Nanobody variants against an HPt domain-containing protein

The target is an HPt domain-containing protein from Alphaproteobacteria: MIPDLSRIEWMPSPPLVPDDGPISLDLLRRMTLGDSELEREVLAMFSSQAVRLLERLQVLPEDAASVAHTLKGSARAVGALDVADAAEGLEMALRAGDPSDALAWLGTAVAQARAAISDMLGAA

The starting binder is a nanobody of 116 residues: QLQLVESGGGLVQAGGSLRLSCTASGSARVMGWFRQGPGKEREFVAVIGVRTGYRYYVDSVKGRFTISRDNAKNTLYLQMNSLKSEDTAVYYCAANLTSGFEFDYWGKGTRVTVSS

The site is a largely helical surface with a loop around V17 and G21 at one edge. In the starting complex, binder R29 and R51 both form salt bridges to target D82, and binder S99 hydrogen-bonds to target R76. Binder F44, Y54 and F101 cover the more hydrophobic stretch around target M92 and W105. Numbering runs sequentially along each chain, with no antibody scheme. All structures and binding effects here are computed, and none is measured.

Here's my read on the first step, Y54W+Y56Q: a predicted gain in affinity. Y54 lies against target W105, and the larger tryptophan keeps that contact while also reaching target G89. Q56 gives up the tyrosine's contact with target A93, settles against G89 and M92, and hydrogen-bonds to the G89 backbone. A glycine leaves the helix backbone exposed, which plausibly suits both a flat ring and an amide. The binder shifts, and its S99 loses the bond to target R76. The pair is carried forward as the best design so far.

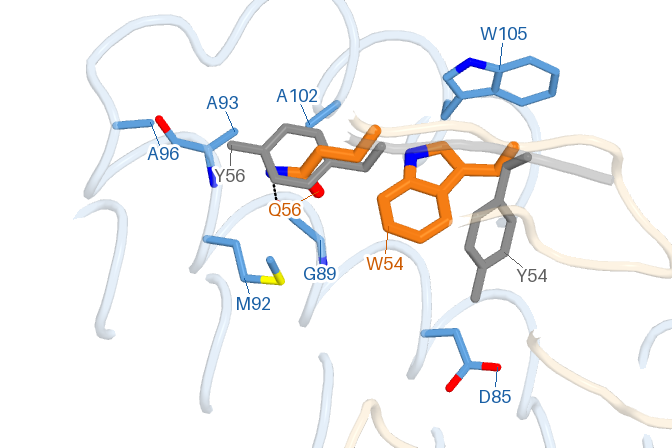
Y54W+Y56Q near target G89, M92, A93 and W105, with old side chains in gray, new ones in orange and target residues in blue. Dashes in these pictures mark polar contacts in a single prediction; only those that persist from model to model count as bonds in the text.

Under the Q56Y variant, interaction with the target is predicted to be disfavoured. This restores the tyrosine while keeping W54, and the complex no longer models reliably. Glutamine therefore contributes in its own right, perhaps because a rigid ring cannot reproduce its approach to the target G89 backbone. Q56 stays.

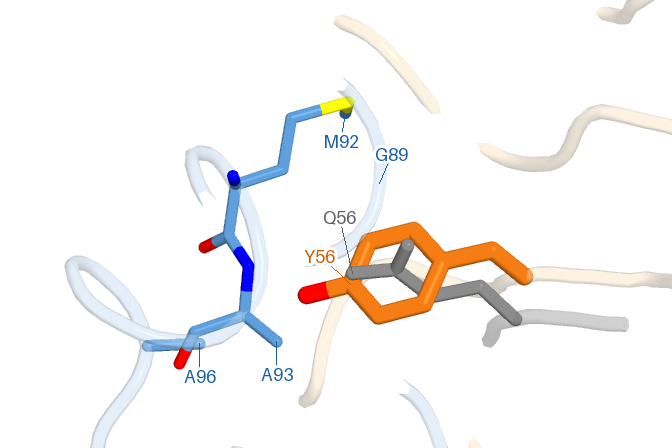
Q56Y beside target G89, M92, A93 and A96.

One would expect Q56Y+F101D, compared with the best design so far, to bind much more weakly. On top of the glutamine, it removes a phenyl ring that covers target E88, G89 and M92. The drop is larger than with Q56Y alone, so aspartate seems to cost something in this setting, though there is no dependable structure to show where it goes.

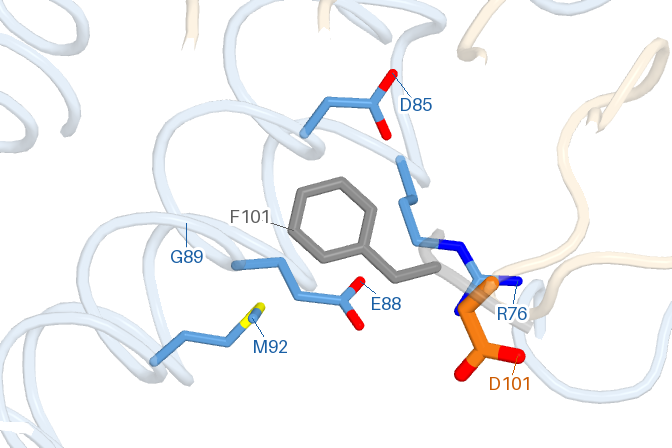
F101D, laid onto the earlier design's pose, with target R76, E88, G89 and M92.

With R29N+R55F, modelled binding is greatly diminished. Binder R29 bridges to target D19 and D82 and leans on L81, whereas asparagine is shorter and uncharged. Binder R55 only grazes target W105. The missing salt bridges are the obvious suspect, but the variant has no clear placement, and this step cannot divide the blame.

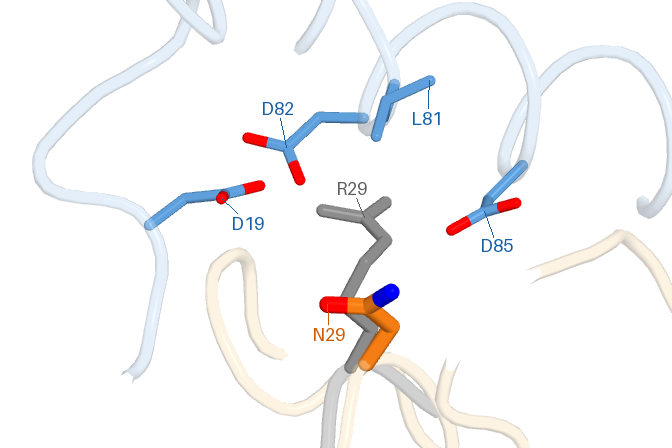
R29N, superposed on the earlier pose, near target D19, L81 and D82.

For R51W+S99K, predicted binding worsens sharply. R51 lies along G21 and P22 of the target loop and pairs with D82, while S99 touches target L81 and hydrogen-bonds to D85. Tryptophan cannot make the salt bridge, and lysine may be too long for the serine's place. Either could explain why no convincing complex emerges.

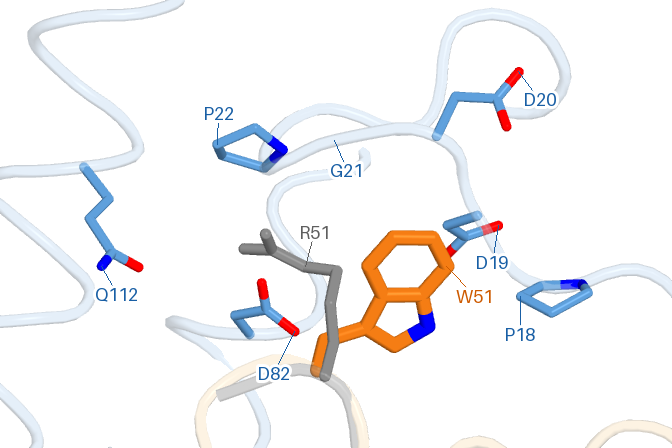
R51W, superposed on the earlier pose, near target G21, P22 and D82.

The binder bearing T52N+G100L falls far below the best design so far in the calculation. T52 rests on target D82, and G100 hydrogen-bonds through its backbone to target D85. Glycine permits close approaches and backbone angles that leucine does not, so I suspect a disturbed binder loop. The variant's position is uncertain, however, and T52N may contribute.

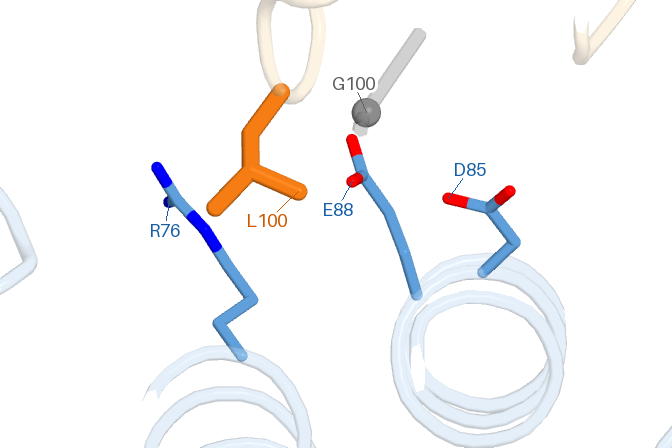
G100L, laid onto the earlier pose, with target R76, D85 and E88.

My read on S27I+R29K is a large predicted loss in affinity. Binder S27 has no persistent contact to lose, while R29 engages target D19, L81 and D82. Lysine keeps the charge, yet the binder finds no settled position. Arginine's reach and its broad hydrogen-bonding head may matter, although the isoleucine could be doing harm too.

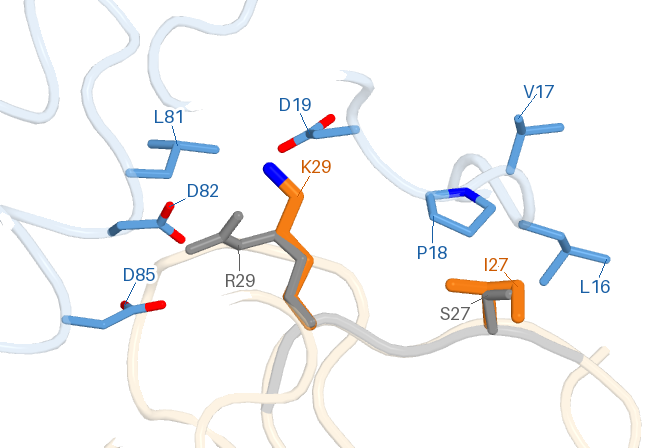
S27I+R29K, laid onto the earlier pose, near target L16, D19, L81 and D82.

Under W54Y, the modelled interaction is disfavoured. Tryptophan spans target G89 and W105, and with tyrosine back the complex becomes uncertain, probably because the smaller ring covers less of the helices. Together with Q56Y, this shows that undoing either replacement from the first step carries a cost. Both stay.

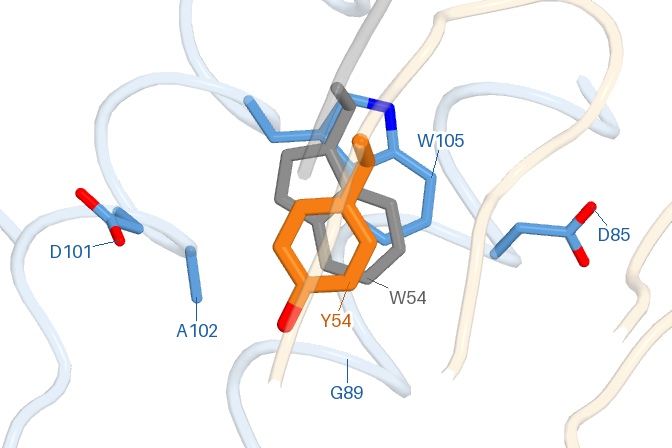
W54Y beside target D85, G89 and W105.

One would expect the R55T variant to bind far more weakly than the best design so far. The contacts do not explain this, since R55 merely brushes target W105 and the variant gives no trustworthy structure. The arginine might support its own loop, or supply favourable charge near an acidic surface. It also warns against blaming R29N alone for the R29N+R55F result.

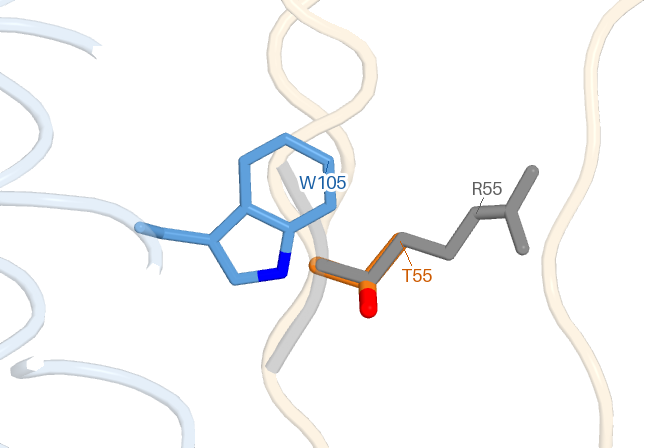
R55T, superposed on the earlier pose, with target W105.

Here we examine T52M, and predicted binding is enhanced. Threonine contacts only target D82. Methionine keeps that contact and extends to target W105, T108 and A109, so its long, flexible side chain seems to cover a nonpolar patch beyond threonine's reach. As the binder shifts, its R51 gains a hydrogen bond to target Q112 and its W54 comes off target G89. This becomes the best design so far.

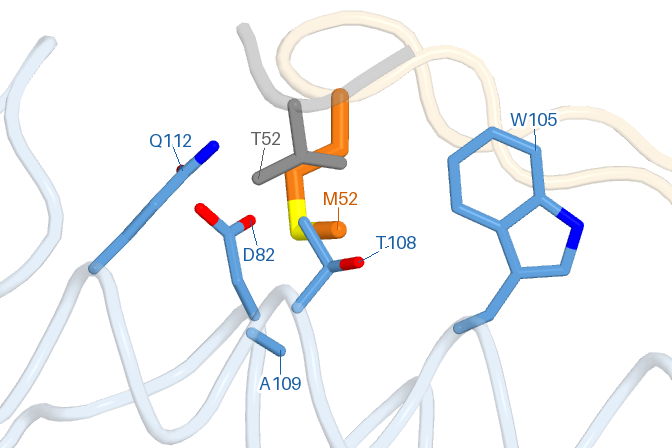
T52M among target D82, W105, T108, A109 and Q112.

With R29W+R55S on that new background, computed binding worsens greatly. Tryptophan cannot replace the salt bridge from R29 to target D82, and serine removes the arginine near target W105 that has already proved sensitive. No reliable complex is available to separate the two effects.

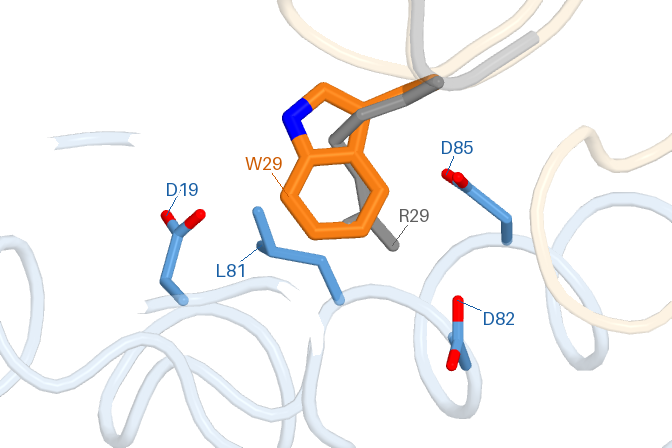
R29W, laid onto the earlier pose, near target L81, D82 and D85.

The binder bearing R29N alone is predicted to underperform the best design so far by a wide margin. This isolates position 29: even with R55 intact, the binder has no well-defined placement. Asparagine presumably lacks both the length to lie along target L81 and the charge to pair with D82.

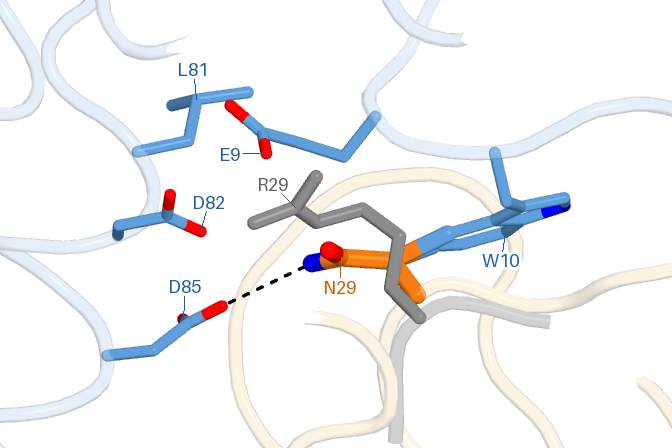
R29N with target E9, W10, L81, D82 and D85.

I read Q56L+E102Y as a predicted loss in affinity. Leucine keeps the glutamine's contact with target G89 and adds target D101 and A102. Binder position 102, previously without a steady partner, now grazes target E88. Elsewhere, binder R29 gains a salt bridge to target D85, but R51 loses target P22 and Q112, and S99 loses target L81. A nonpolar leucine beside an aspartate may be a poor trade, though the tyrosine could share the blame. Neither is kept.

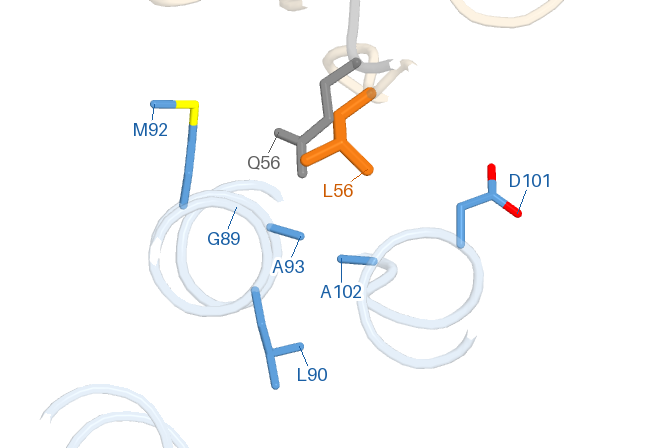
Q56L near target G89, M92, D101 and A102.

Under R29V+E102N, interaction is predicted to be strongly disfavoured. Binder E102 has no lasting contact, whereas valine at 29 removes the charge that pairs with target D82. The complex is poorly defined. Given the result for R29N alone, losing the arginine is the likelier cause.

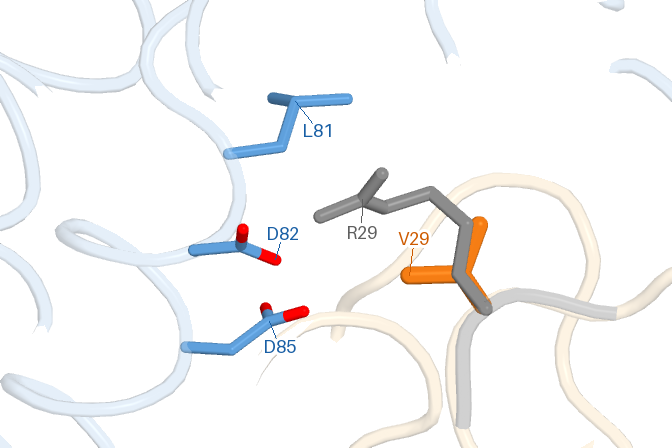
R29V, superposed on the earlier pose, with target L81, D82 and D85.

One would expect R55T+N96D to bind much more weakly than the best design so far. Threonine skims target W105, as arginine did, and also target D101, while binder position 96 has no steady contact before or after. Binder R29 and S99 gain contacts with target D85, but R51 loses target P22 and Q112, and S99 leaves target L81. These changes hardly explain so large a drop. Both replacements make the binder more negative, which may suit this acidic site poorly.

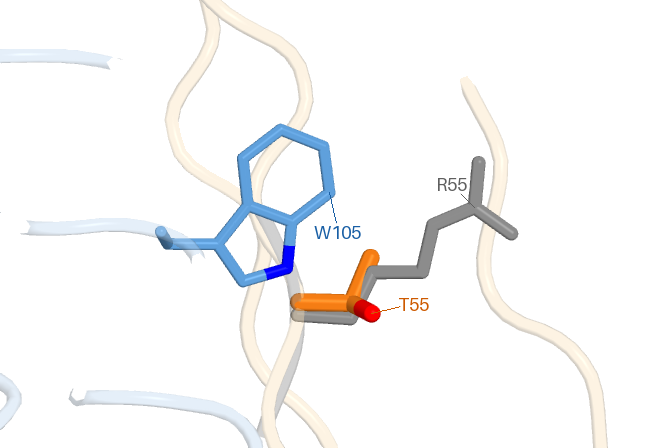
R55T beside target W105.

Here we examine V30L+F101D, and modelled binding is greatly enhanced. V30 only just reaches target D85, while the longer leucine lies against both D85 and E88. Binder D101 gives up the ring's contacts with target E88, G89 and M92 and forms salt bridges to target K72 and R76, although it sits near the like charge of E88. Binder R29 gains packing and a salt bridge with target D85, and F44 reaches target A96. Binder R51 loses target P22 and Q112, and S99 loses target L81.

Recall that F101D fares very badly alongside Q56Y. Here it has Q56, M52 and L30 for company, so its value may depend on the rest of the interface. Neither replacement is tested alone, and the credit belongs to the pair, which joins the best design so far.

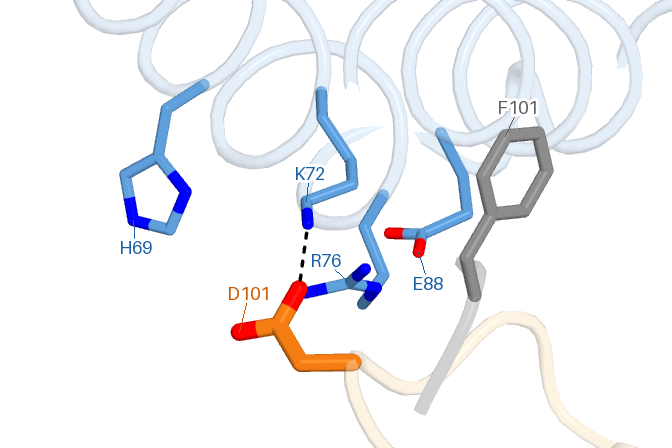
F101D, with the old binder laid onto the new pose, near target H69, K72, R76 and E88.

For L30R+W54F, predicted binding worsens markedly. R30 makes salt bridges to target D85 and E88, which looks attractive, but the binder shifts and its R29 loses target P18 along with the bridges to D20 and D82. Phenylalanine keeps target D85 and W105 but gives up the tryptophan's contacts with A86 and G89. Binder R51 picks up target P22, and S99 picks up target L27 and L81, evidently without compensating. I infer that the new bridges are not worth a displaced R29 and a smaller ring at 54.

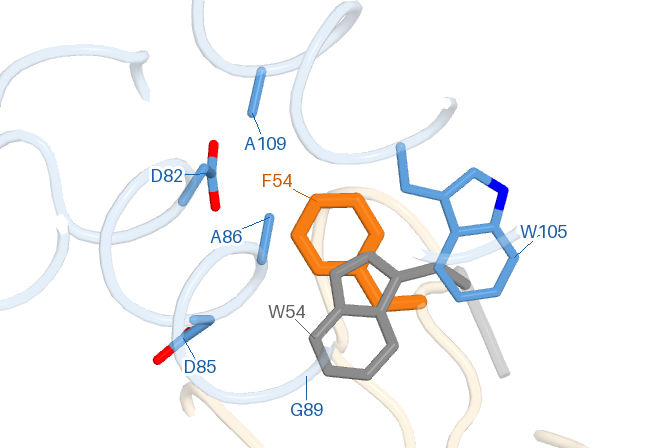
W54F near target D85, A86, G89 and W105.

The binder bearing V50G is computed to fall far short of the best design so far. V50 rests against V17 in the target loop. Glycine removes that hydrophobic contact and may also loosen the backbone leading into binder R51, M52 and W54. With no credible complex, I cannot tell which matters more. V50 stays.

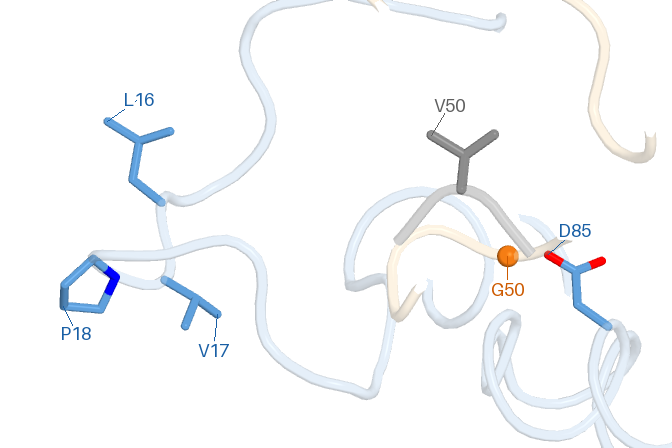
V50G near target L16, V17 and P18.

The best design overall carries V30L+T52M+Y54W+Y56Q+F101D. It is predicted to bind far better than the start, and its interface is modelled with confidence.

Its sequence is: QLQLVESGGGLVQAGGSLRLSCTASGSARLMGWFRQGPGKEREFVAVIGVRMGWRQYVDSVKGRFTISRDNAKNTLYLQMNSLKSEDTAVYYCAANLTSGDEFDYWGKGTRVTVSS

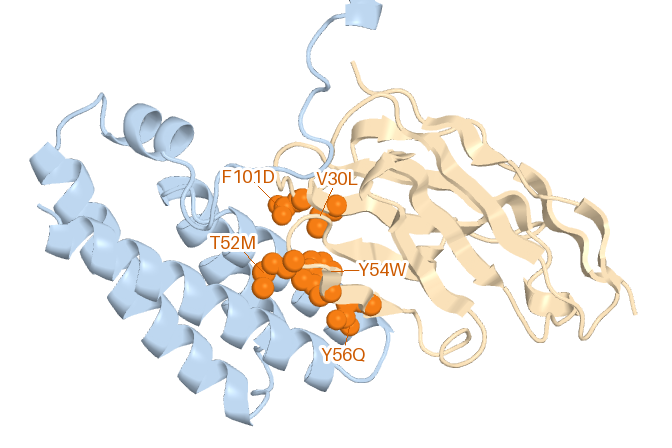
The whole final complex, with the target in pale blue, the binder in pale orange and the side chains that differ from the start as orange spheres.

What the predictions favour against this target is, first, well-placed charge. Binder R29 meets target D20, D82 and D85, and binder R51 also pairs with D82. Every variant that replaces either arginine fares much worse, even the one with lysine at 29. Facing target K72 and R76, an aspartate at binder 101 is favoured when it comes with leucine at 30 against target D85 and E88.

Around target W105, the predictions favour broad nonpolar coverage, with methionine at binder 52 reaching target T108 and A109, and tryptophan at 54 extending over target A86 and G89. Binder position 56 does best with the polar glutamine, which in the final complex hydrogen-bonds to target D101. Valine at binder 50 is worth keeping against target V17, and so is arginine at 55, despite its slight contact.

The predictions argue against a smaller ring at binder 54, tyrosine at 56, glycine at 50 and the loss of the arginines at 29 and 55. Less certainly, since these replacements come only in pairs, they also argue against bulky side chains at 99 and 100, and against an arginine at 30 whose new salt bridges may come at the expense of those made by R29.